# Binding an exposed strand on a redoxin domain

An exposed β-strand poses a particular chemical problem. Its backbone can hydrogen bond to almost any other strand, so a selective partner must also suit the greasy and charged side chains around it. Here the strand belongs to a redoxin domain-containing protein from Bacteroidota, and the partner is an 86-residue minibinder.

Target sequence: MKKIKNTILAALLLVGMSAFTLYESLEIGAKAPMTTLKMKDTNGKMISLNDVKKENGLLVMFTCNTCPFVKAWEDRYTKIQKTAADKGIGVILVNSNEGKRENDDSIEAMKKHAAEKGFTAPYVVDSDSKLANAFGAATTPHVYLFNKEFKLAYVGAIDDNYKSAGDADKHYLMDAINNMVAGKSINPSETKALGCSIKRP

Starting binder: MKTFVFHFAEERVSVSVTVYDDGEVEVIGPASDGDEARIPAPPVPPAAARGRTPAHRRELLRLSTARARRAHARFLRILRRLRAAR

All structures and outcomes here are computed, with each effect coming from a comparison of predicted interfaces and none from measurement.

At the start, the binder's first strand pairs with the target's backbone at T21, Y23 and S25. Each step makes replacements in the parent sequence, meaning the best design so far, and is judged against it. Replacements are always in the binder.

## The N-terminus and the third strand

What happens with M1R and G29S together? The binder's N-terminal M1 rests on target E190 and T191, while G29, in its third strand, grazes target S197. The pair ranks far lower. The calculation cannot place this binder reliably, so there are no contacts to explain the result.

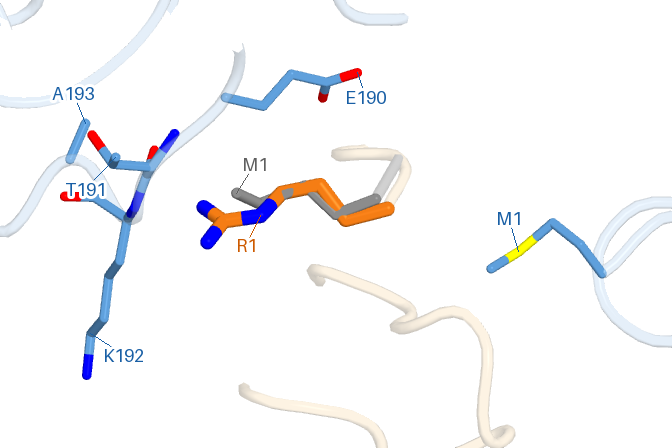
M1R near target M1, E190, T191, K192 and A193, with the old side chain gray, the new one orange and target residues blue. Throughout, dashed lines are the polar contacts of just the one model drawn; the text goes by what most predictions agree on, which may be fewer bonds.

How do E26D and S32G fare? Third-strand E26 lies against target K192 and forms a salt bridge with it, while loop residue S32 has no lasting target contact. This step is expected to help, and both replacements enter the parent sequence. The binder shifts, the shorter D26 keeps the salt bridge, and G32 stays clear of the target. Glycine may relax the loop, but neither replacement can be credited alone.

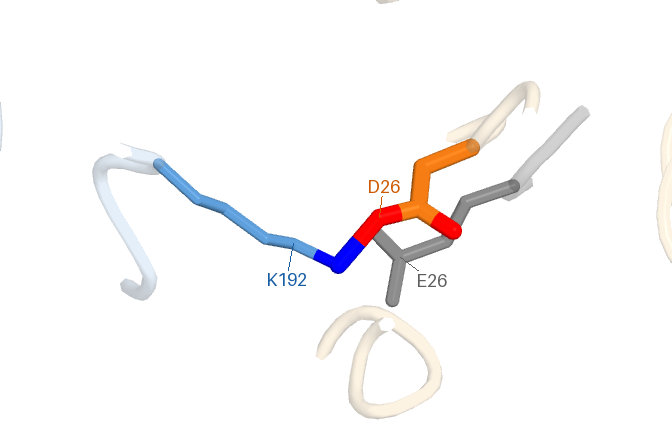
E26D beside target K192.

## Along the paired strand

What follows from F6Y and F8N in the first strand? F6 sits among target I8, L12, F20 and L22, and F8 touches target S18 and F20. The calculation disfavors the pair. In a shifted pose, Y6 keeps only F20 and L22, while N8 touches F20 and hydrogen bonds to the backbone of target A19. Binder L76 and L79 also reach F20. Added polarity may suit this greasy patch poorly.

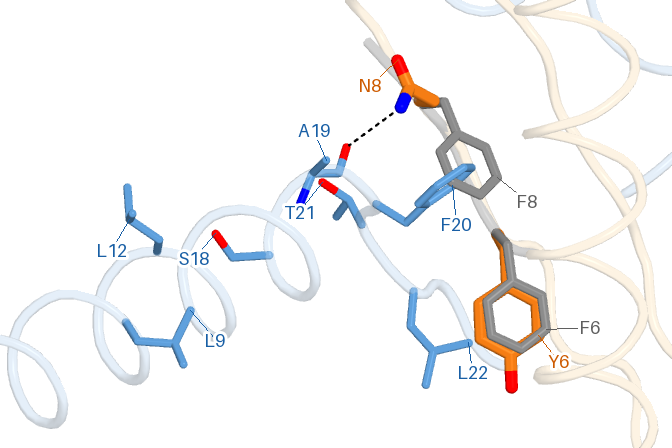
F6Y and F8N among target residues including L12, A19, F20 and L22.

What about M1R with F8I? In the parent sequence, M1 lies on target T191 and K192, and F8 on target S18 and F20. This variant is expected to be a much weaker binder. No dependable pose emerges. Suspicion falls on M1R, shared with the first step, although neither step isolates it.

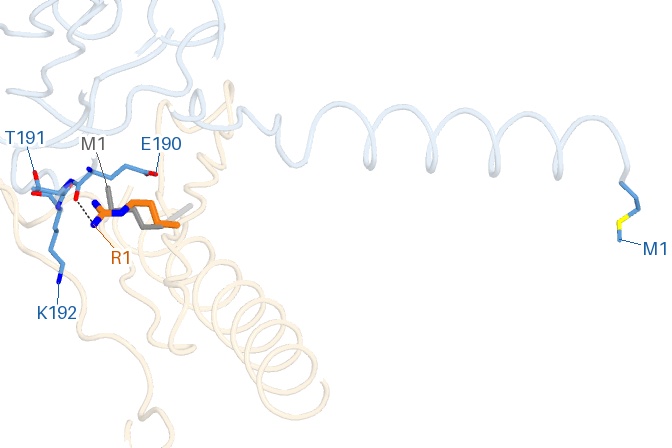
M1R with target M1, E190, T191 and K192.

How does the binder respond to F8Y and R83K? F8 contacts target S18 and F20, while R83, in the second helix, touches target V15 and hydrogen bonds to its backbone. The ranking is essentially unchanged, and the parent sequence stays. With the binder shifted, Y8 meets target A19 and F20, and K83 has no stable contact. Keeping a ring against F20 may be enough here.

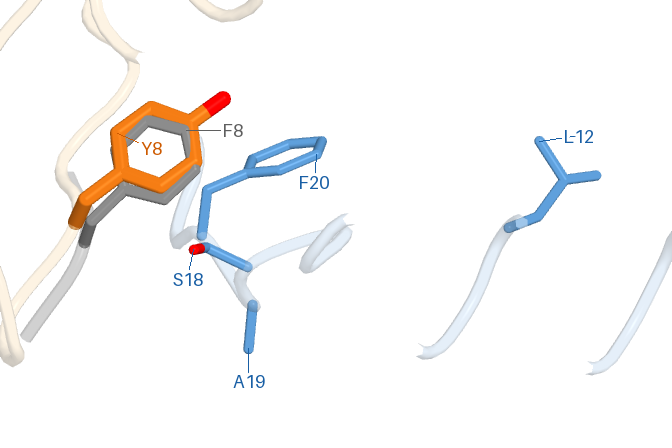
F8Y with target L12, S18, A19 and F20.

Where do K2L and F75Y leave the design? First-strand K2 forms salt bridges with target E24 and E27, hydrogen bonds to the S25 backbone and touches the target's M1. F75, in the second helix, contacts target I8. The calculation is about neutral, so neither is kept. L2 lies against target L22 and E24, and Y75 loses steady contact. Because the binder adopts a different pose, this does not show that the salt bridges are dispensable in the original one.

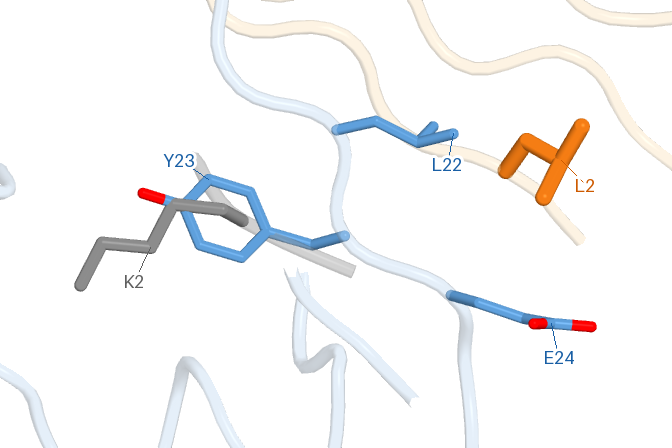
K2L near target L22, Y23 and E24, with the old binder laid onto the new pose.

## The two ends of the paired strand

What does M1L do alone? The binder's methionine rests on target T191 and K192. Leucine ranks lower. The binder shifts, and L1 touches target E190 and T191. A branched side chain may follow this surface less easily than flexible methionine.

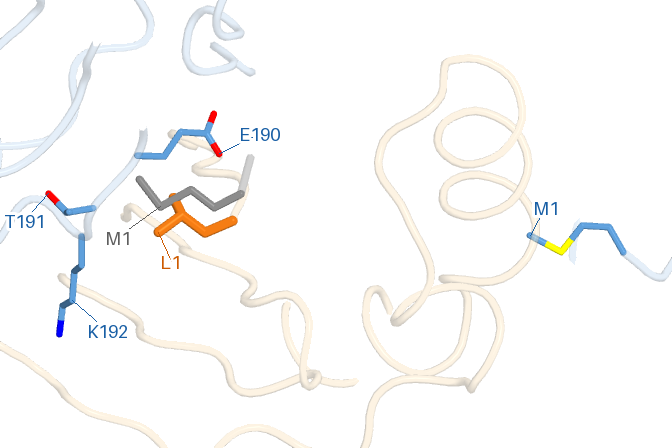
M1L with target M1, E190, T191 and K192.

And H7W, toward the strand's other end? H7 pairs backbone to backbone with target T21, touches Y23 and R200, and hydrogen bonds to the backbone of P201. The replacement is expected to hurt greatly. In a shifted pose, W7 keeps the strand pairing and contacts T21, Y23 and R200, but the P201 bond disappears. Histidine probably offers a size and hydrogen bond geometry that the bulkier ring cannot reproduce.

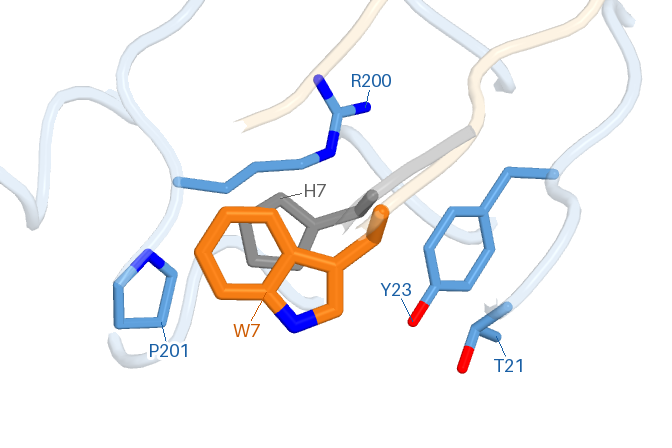
H7W among target T21, Y23, R200 and P201.

What comes of M1S with D26E? Binder M1 contacts target T191 and K192, and D26 forms a salt bridge with the same lysine. The result is expected to be a weaker binder. The pose moves, S1 makes only a hydrogen bond from its backbone to target E190, and E26 scarcely reaches K192. Lost packing, the lost salt bridge or both could be responsible.

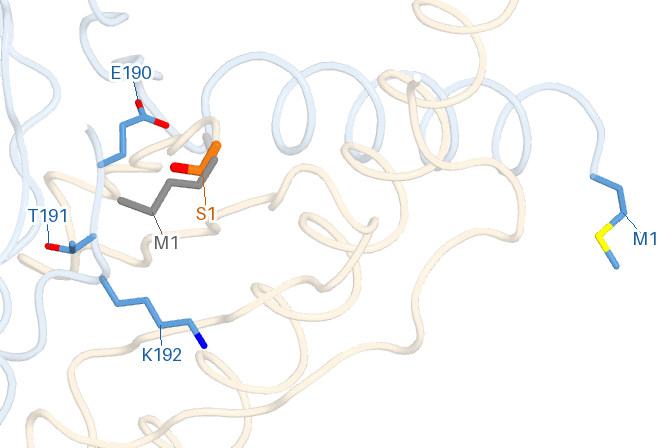
M1S with target M1, E190, T191 and K192.

How does M1R behave by itself? Again the replaced methionine lies on target T191 and K192. Arginine is strongly disfavored by the calculation. The binder shifts, and R1 touches only target E190, forming no salt bridge despite their opposite charges. It may give up packing without compensation, and it could account for much of the loss in the earlier pairs containing it.

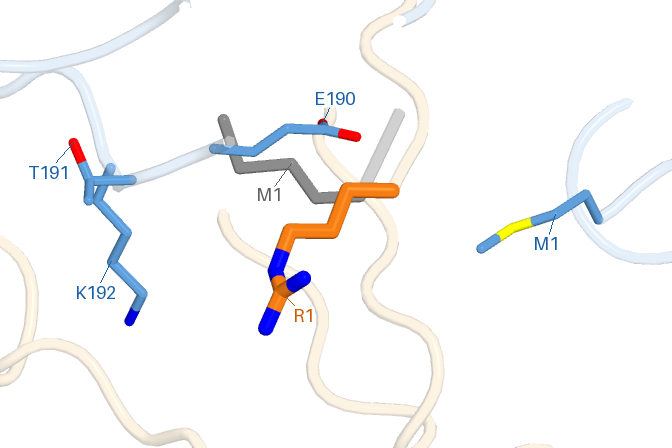
M1R beside target M1, E190, T191 and K192.

What does a ring do here, in M1F? Phenylalanine replaces the flexible chain lying against target T191 and K192. It ranks far lower. F1 touches target E190, T191 and K192 in a shifted pose, so the contacts alone do not explain the drop.

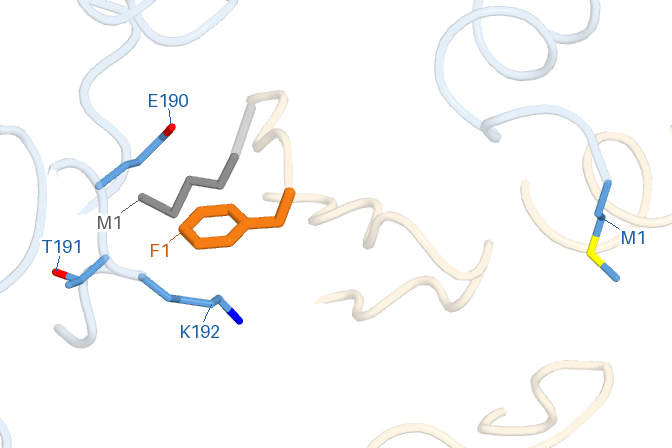
M1F with target M1, E190, T191 and K192.

What about M1Y? The same methionine, on target T191 and K192, now becomes tyrosine. This design is expected to be a much stronger binder and becomes the parent sequence. Y1 rests on target E190 and T191, bonds through its own backbone to E190, and makes a side-chain hydrogen bond to the T191 backbone. As the pose shifts, binder E36 gains a hydrogen bond to target S197, and binder R57 a salt bridge to target E24.

The likely advantage is a hydroxyl held at the end of a ring. Phenylalanine and leucine lack that group, serine holds it too close to reach, and arginine offers a flexible, charged tip instead.

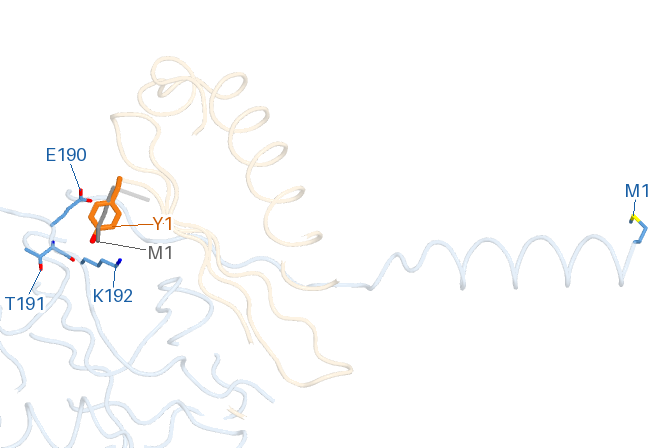
M1Y with target M1, E190, T191 and K192.

## Across the sheet, facing the target's C-terminal loop

What happens with D26E and P30A, both in the third strand? D26 forms a salt bridge with target K192, while P30 has no regular target contact. The calculation favors the pair, and both are carried forward. E26 loses steady contact and A30 only brushes target S197. Elsewhere, binder V5 gains target R200, and binder R57 switches its salt bridge from target E24 to E27. The local contacts do not explain the gain, though removing a proline may let the strand settle.

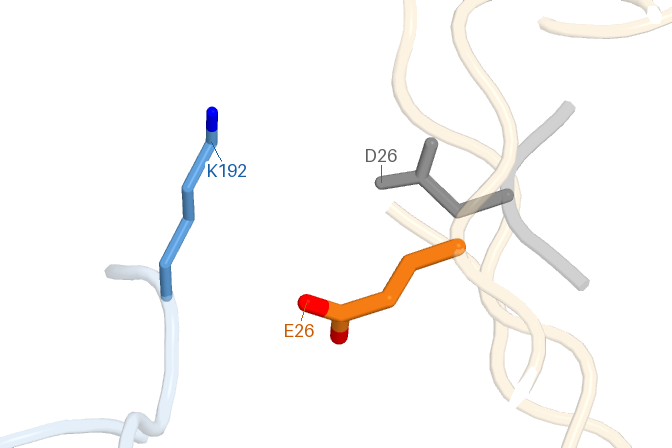
D26E beside target K192.

How do V5M and R69W fare? First-strand V5 pairs with the backbone of target Y23 and touches Y23 and R200. R69, in the second helix, lies on target M17 and F20 and hydrogen bonds to the S18 backbone. Together they are expected to hurt considerably. M5 keeps valine's contacts and adds target A138, while W69 keeps the packing but loses the hydrogen bond. Crowding at position 5 and the missing bond are both plausible causes.

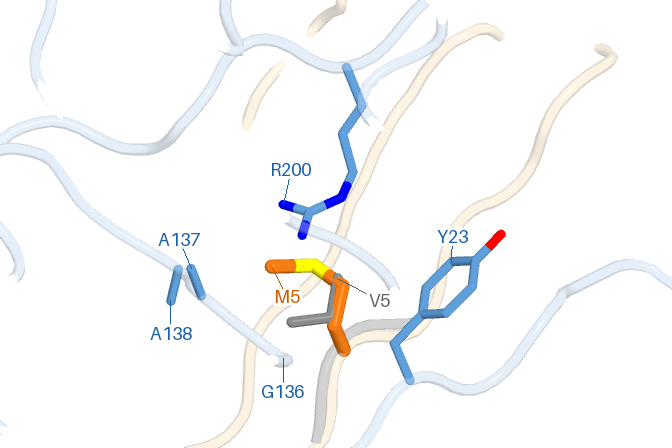
V5M among target Y23, G136, A137, A138 and R200.

What does E36L do in the fourth strand? E36 hydrogen bonds to the side chain and backbone of target S197 and forms a salt bridge with K199. The variant ranks far lower. L36 makes no lasting contact, and the binder shifts. Binder Y1 and Y20 find hydrogen bonds to target K192, but Y1 loses its bond to target E190, and R57 its bridge to target E27. The carboxylate probably anchors the sheet to this polar loop in a way leucine cannot.

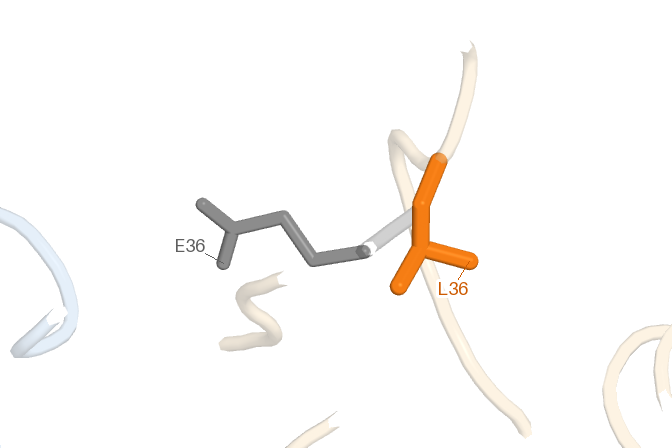
E36L, with the old binder laid onto the new pose and no target residue close enough to draw.

## The interface as a whole

The best design carries M1Y, P30A and S32G, with position 26 back at glutamate. It ranks far higher than the start, and its interface is predicted with confidence.

Best binder: YKTFVFHFAEERVSVSVTVYDDGEVEVIGAAGDGDEARIPAPPVPPAAARGRTPAHRRELLRLSTARARRAHARFLRILRRLRAAR

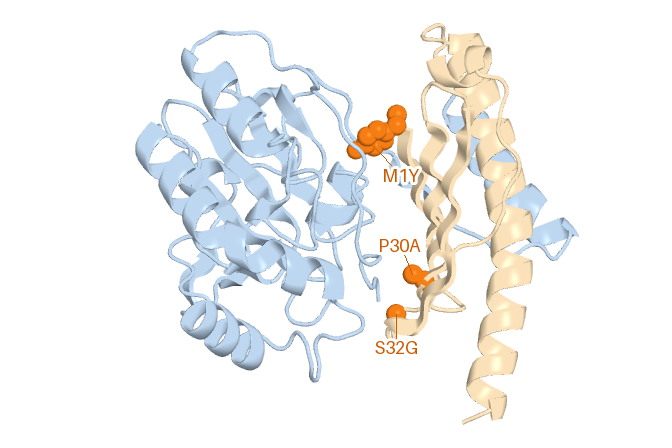
The whole final complex, with the target pale blue, the binder pale orange and side chains that differ from the start as orange spheres.

The predictions favor a binder strand that pairs through positions 3, 5 and 7 with target S25, Y23 and T21, supported by well-placed polar groups. The clearest preferences are tyrosine at position 1 for target E190 and T191, histidine at 7 for the target's P201 backbone, and glutamate at 36 for target S197 and K199. Less certainly, because the evidence comes from paired replacements, they favor phenylalanine at 6 and an aromatic ring at 8 around target F20, valine at 5 and arginine at 69. A salt bridge from position 26 appears optional.

The predictions argue against arginine, phenylalanine, leucine and possibly serine at position 1, tryptophan at 7 and leucine at 36. Where a binder side chain hydrogen bonds to the target's C-terminal region, they favor keeping that bond over adding greasy bulk.